The target is an RNA 2',3'-cyclic phosphodiesterase from Clostridiaceae, or possibly one domain of it. The site spans a largely polar helix, neighbouring strands with exposed hydrophobic side chains, and the loops around them.

Target sequence: METEKRVFIAMELNSVHRENLKESQRRLAKDLEKGHIVPEENFHMTLAFLGEQNADAMHRILDAMVEVAVKTPIFLTYMGNLGEFSFPKGDTYFMGIRSTKELLLLEESLKDALGRRGFSIEERPFHPHITLVKKGKLLPQSEGLVSMNEKSHMPKLPILVDKLILFESIEDGEGTRYEPLHVEPLVAKRQEV

Starting minibinder, 63 residues: SEEEDRLISALERFVKEMLSKDVSDSTLEDMIDELKEILEEEQYSPYAARILKMIAAIEKRLQ

Predicted structure:
């Protein structure tokens, strides 16, 4: 038990993106009846959730991250639109991320590398997103996310994907905290012509 | 507006960070295309000089 950590692999966001997401979250919050506001420092995009893992499994996870990173060039993706996942205990509200070819390939490569090393692979389709609100419900008078997205005339902010981060998820009496355990830079050389 | 100002400032910081990394020419070209799309929007006409400066910086890298 003491040797197990709850872990996931994600992209981290820089301060520019965190500021942008916080503003989107603030606007969303004005329309909330209820919900848990995700702290700015917890904003991230999950690539692979691994759950509870012991020390031996951690070595295999790091090996998978290295394998993927050495074959993945740095690439761009972009902020998308506000979206929701519906759940019985309340909705998750998120900022969608554009599913570029490179992002889809990264997630697929990571799932493959982890699967070959004995990890259970999420079979649901990859929906890249950054969670802003958990267990939420919009006010009855809210125009909804479609209207919020239509009223936003802002161009989509680009995101530089340059590393993979292994995070530990820690629950304590004050909430969820994410501790970076390892950072793996994307270091692939471009394919020669 | 304040939102437009924030976006342009965020893009300027992003471009500086991107140019500090070993990114591909196609990545640079994608960013130029996005910046040119912003130039076409009337609400960003006050920011045209700043947007063109970002494009020029990226184009210099492509030479």

All structures and binding outcomes here are computed; none has been measured. Each variant is compared with the baseline, the best design so far, and every swap is in the binder.

Q: Following p.Glu3Ile, how does the binder compare with the starting baseline?

A: It is predicted to bind worse. Glu3, in the binder's first helix, forms a salt bridge with target Arg27 and rests against Met154. Isoleucine removes a possible repulsion with target Glu23 and touches it instead, but gives up both earlier contacts, apparently a poor trade. Glu3 stays.

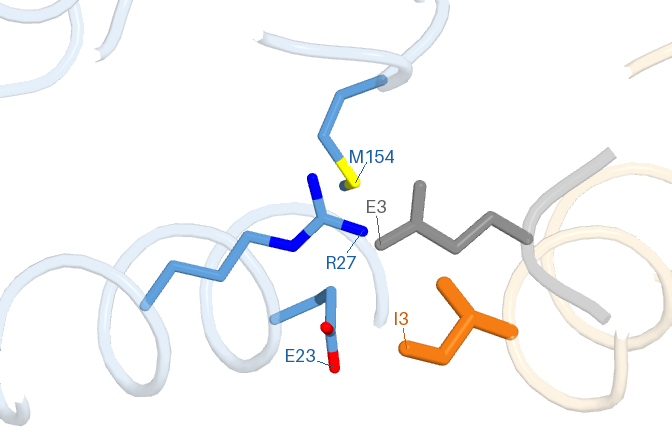
The p.Glu3Ile swap near target Glu23, Arg27 and Met154, with the old side chain gray, the new one orange and target residues blue. Dashes in these pictures mark polar contacts in a single prediction; the discussion ignores those that don't recur across predictions.

Q: Is complex formation favoured or disfavoured by p.Leu7Tyr?

A: Favoured, the prediction says. Leu7, on the same helix, lies against target Met154 and Pro155. Tyrosine keeps both and reaches target Leu157, which binder Ala10 now touches too. The larger ring plausibly covers more of this hydrophobic patch. Tyr7 joins the baseline.

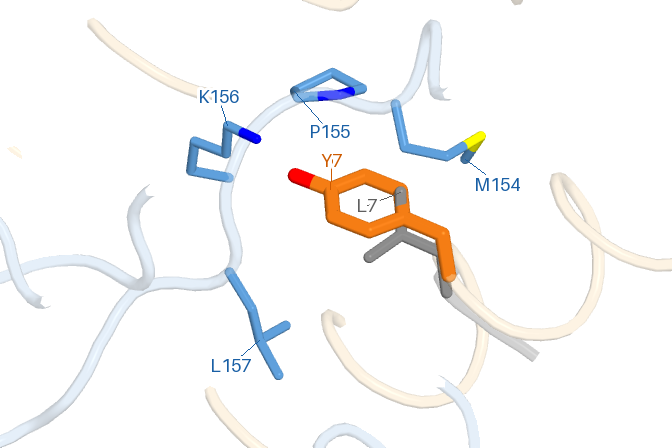
The p.Leu7Tyr swap beside target Met154, Pro155 and Leu157.

Q: If p.Val23Asp went in, would the complex be more or less stable?

A: Far less stable, as modelled. Val23, in the loop after the binder's first helix, leans on target Leu160. The variant cannot be placed reliably on the target, so its contacts are unknown, though a carboxylate is probably costly against a hydrophobic surface. We keep valine.

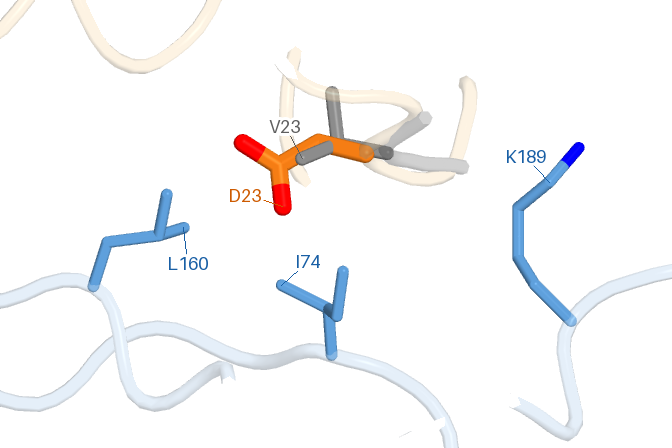
The p.Val23Asp variant overlaid on the earlier design's pose, near target Ile74, Leu160 and Lys189.

Q: Can we order p.Ala10Gln without worrying about losing binding?

A: On the prediction, yes: binding should improve. Little Ala10, in the first helix, touches target Leu157. Glutamine extends to the target's helix, meeting Val16 and hydrogen bonding to Asn20, so its length and amide group seem well matched to this spot. Gln10 is carried forward.

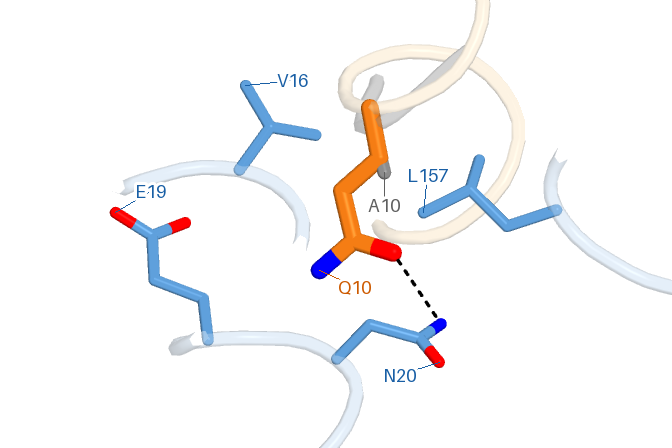
The p.Ala10Gln swap among target Val16, Asn20 and Leu157.

Q: Suppose p.Gln10His + p.Val23Ile were present. Would this become a poorer binder?

A: Yes, a far poorer one is predicted. Histidine keeps target Val16 but exchanges the Asn20 hydrogen bond for one to Glu19. Isoleucine touches target Ile74, as valine does in this baseline, while binder Asp22 stops packing against target Arg190. Losing Asn20 may matter, but we cannot separate the swaps. Neither is kept.

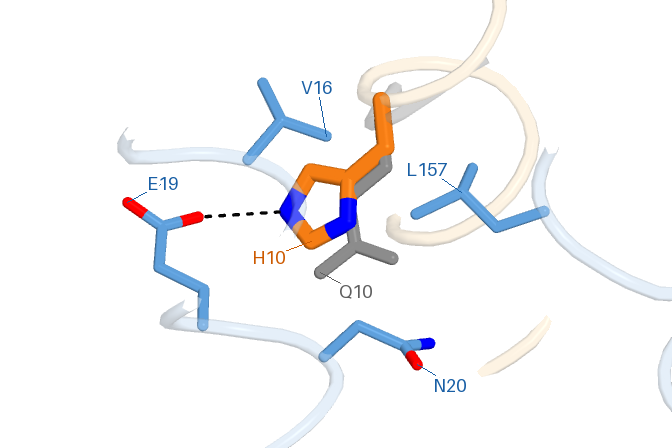
The p.Gln10His swap near target Val16, Glu19 and Asn20.

Q: Following p.Tyr7Lys + p.Lys21Leu, how does binding compare with the baseline?

A: It is computed to be much weaker. Lys7 still meets target Met154 and Pro155 but misses Leu157 and brings charge to a greasy patch. In the binder's loop, Leu21 retains target Leu160 but cannot form lysine's salt bridge to Asp162. Either loss could outweigh the polar contacts gained elsewhere. The baseline stands.

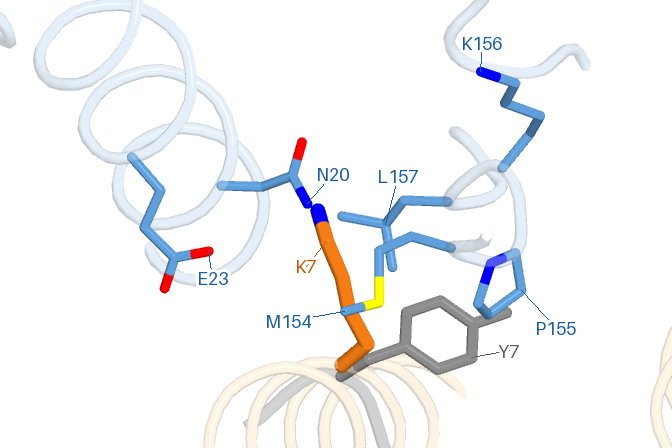
The p.Tyr7Lys swap beside target Met154, Pro155 and Leu157.

Q: Is complex formation favoured or disfavoured by p.Asp22Glu + p.Arg61Tyr?

A: Neither; predicted binding is about the same. The binder's loop keeps its backbone hydrogen bond to target Lys189, but Glu22 loses aspartate's contacts with Ala188 and Arg190, including a salt bridge. In the third helix, Tyr61 removes a positive charge near target Arg190 and finds no lasting partner. The effects may cancel, or both may be small. Neither swap is kept.

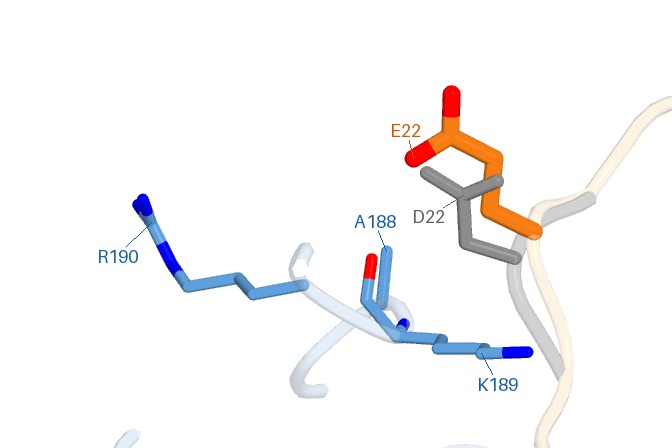
The p.Asp22Glu swap alongside target Ala188, Lys189 and Arg190.

Q: If p.Arg6Tyr + p.Glu17Ser went in, would the complex be more or less stable?

A: It is expected to be less stable. In the first helix, Arg6 forms a salt bridge with target Glu23, and Glu17 hydrogen bonds to target Asn14. Tyrosine merely brushes target Glu19, and serine scarcely reaches Asn14. Binder Asp22 also loses its salt bridge. These missing polar links likely contribute, in unknown shares. Both swaps are dropped.

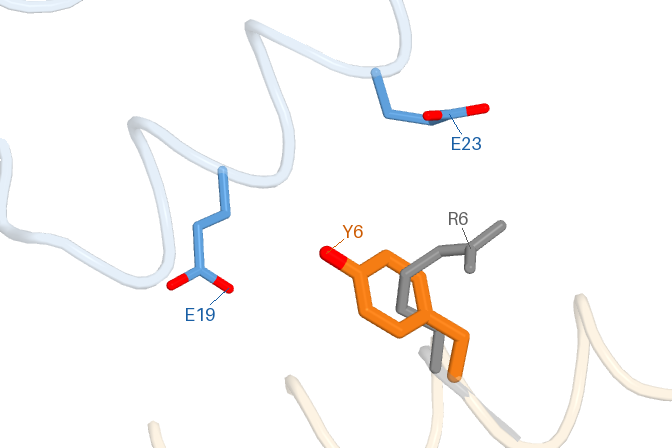
The p.Arg6Tyr swap near target Glu19 and Glu23.

Q: Can we order p.Leu11Lys without worrying about losing binding?

A: No, predicted binding drops sharply. Leu11, in the first helix, sits against target Pro158. Lysine does too, but presumably pays to pull its charge away from water. Binder Asp22 also loses its salt bridge to target Arg190, and binder Glu34 its contact with target Tyr78. Leucine stays.

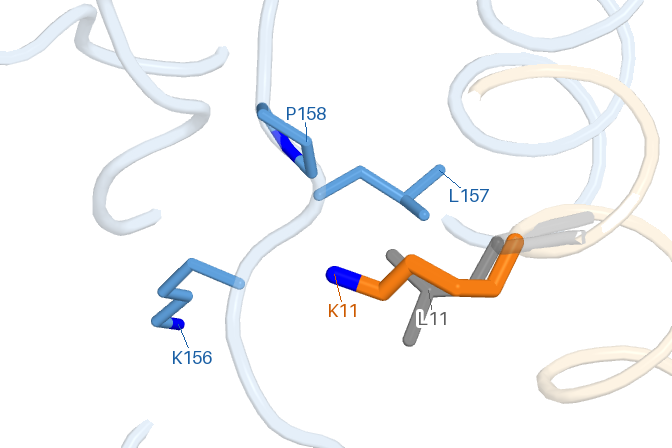
The p.Leu11Lys swap beside target Lys156, Leu157 and Pro158.

Q: Suppose p.Glu17Leu were present. Would this become a poorer binder?

A: No, it is modelled as about equally good. Leucine gives up the hydrogen bond to target Asn14, but nestles against Asn14 and Leu160 and removes a negative charge near target Asp162. That looks like an even trade, and the baseline keeps Glu17.

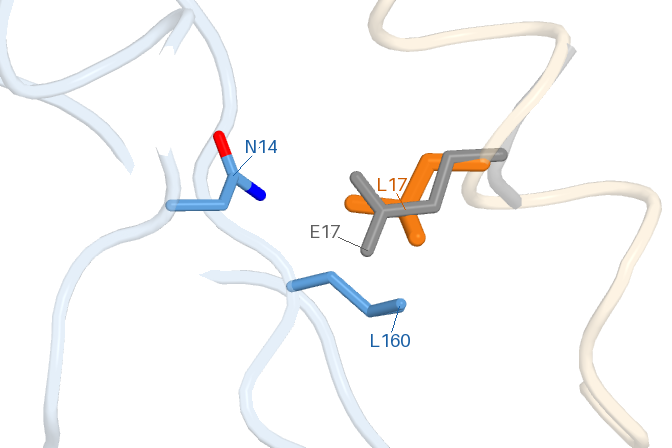
The p.Glu17Leu swap near target Asn14 and Leu160.

Q: Following p.Gln43Arg, how does the binder compare with the baseline?

A: It is predicted to bind comparably. Gln43, in the loop after the binder's second helix, only grazes target His153. The longer arginine lies against it, while binder Asp22 loses its packing with target Arg190. Any net gain seems too small to show, so the baseline is unchanged.

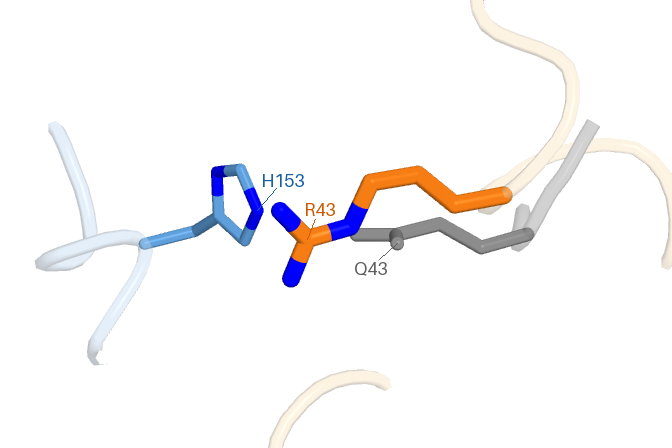
The p.Gln43Arg swap beside target His153.

Q: Is complex formation favoured or disfavoured by p.Tyr7Leu?

A: Neither, by the prediction. Leucine keeps target Met154 and Pro155 and lets go of Leu157, which binder Leu11 now picks up. That compensation may explain why undoing a helpful swap costs so little in this later background. Tyr7 remains.

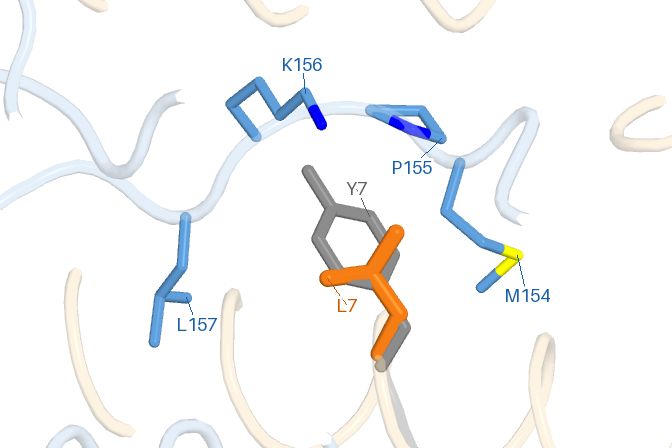
The p.Tyr7Leu swap near target Met154, Pro155 and Leu157.

Q: If p.Tyr7Ile went in, would the complex be more or less stable?

A: About equally stable, as computed. Isoleucine likewise holds target Met154 and Pro155, leaving target Leu157 to binder Leu11. A sizeable hydrophobic side chain now appears sufficient, with or without a ring. We stay with tyrosine.

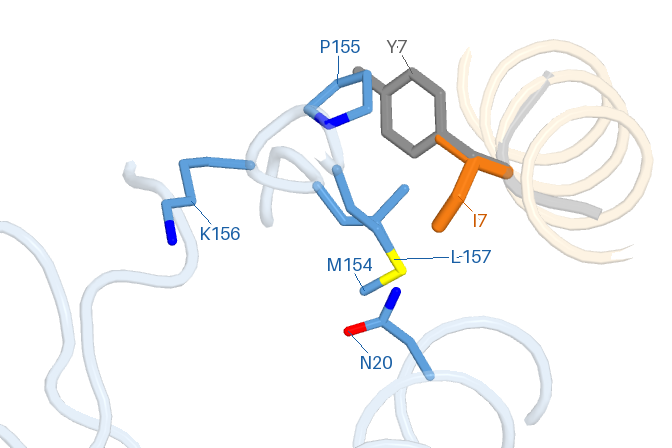
The p.Tyr7Ile swap beside target Met154, Pro155 and Leu157.

Q: Can we order p.Asp30Glu + p.Gln43Arg without worrying about losing binding?

A: Yes, binding is predicted to improve. Asp30, in the second helix, has no consistent partner; glutamate, one carbon longer, reaches target Leu76 and hydrogen bonds to Tyr78. Arg43 turns a glancing touch on target His153 into packing and a hydrogen bond to its backbone. Since Arg43 alone changed little, Glu30 probably supplies the gain, by itself or together with Arg43. Both are carried forward.

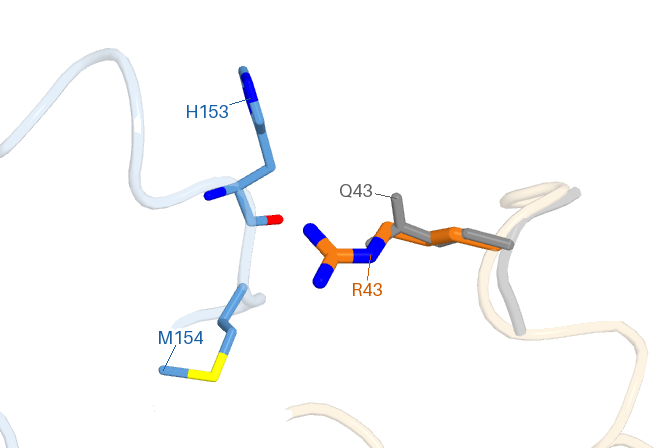
The p.Gln43Arg swap near target His153 and Met154.

Q: Suppose p.Leu11Gln + p.Thr27Ile were present. Would this become a poorer binder?

A: No, it is expected to be about as good. Glutamine keeps leucine's contact with target Pro158. In the second helix, Thr27 touches only target Leu76, whereas isoleucine adds Ile74, Phe75 and Leu160, though binder Lys21 loses Leu160. The extra packing might offset a more polar position 11, but neither swap is tested alone. Neither is kept.

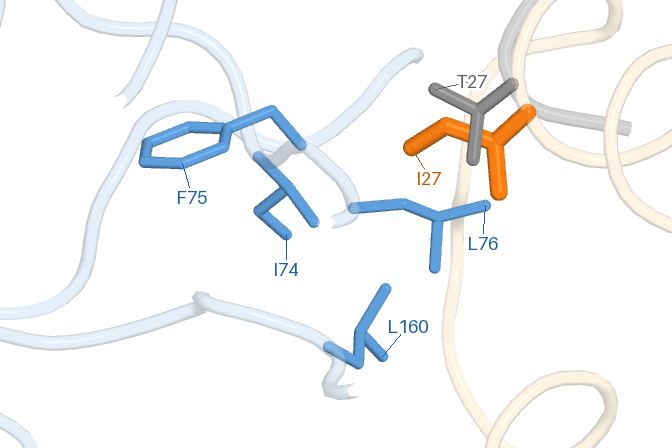
The p.Thr27Ile swap among target Ile74, Phe75, Leu76 and Leu160.

The best design overall carries p.Leu7Tyr + p.Ala10Gln + p.Asp30Glu + p.Gln43Arg. It is predicted to bind far better than the start, with a confidently modelled interface.

Final sequence: SEEEDRYISQLERFVKEMLSKDVSDSTLEEMIDELKEILEEERYSPYAARILKMIAAIEKRLQ

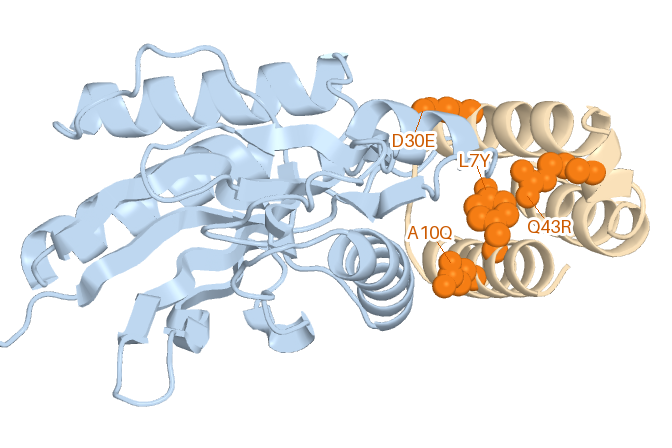
The final complex, with the target pale blue, the binder pale orange and side chains that differ from the start as orange spheres.

So what does this target want? The predictions favour hydrophobic cover for its Leu76 and its stretch from Met154 to Leu160. On the binder, that means tyrosine, leucine or isoleucine at 7, leucine at 11 and valine at 23. Binder Phe14, Met31, Ile38 and Tyr44 share this work, though none was varied.

Around that core, the predictions favour polar side chains long enough to reach a partner: binder Gln10 to target Asn20, and binder Glu30 with Arg43 to target Tyr78 and His153. They support keeping binder Glu3 and, less certainly because they were changed only in double swaps, Arg6 and Lys21, which pair with target Glu23 and Asp162. Binder position 17 accepts glutamate or leucine. Above all, they argue against putting charge on the hydrophobic surface, as with the binder's Lys11, Asp23 and possibly Lys7.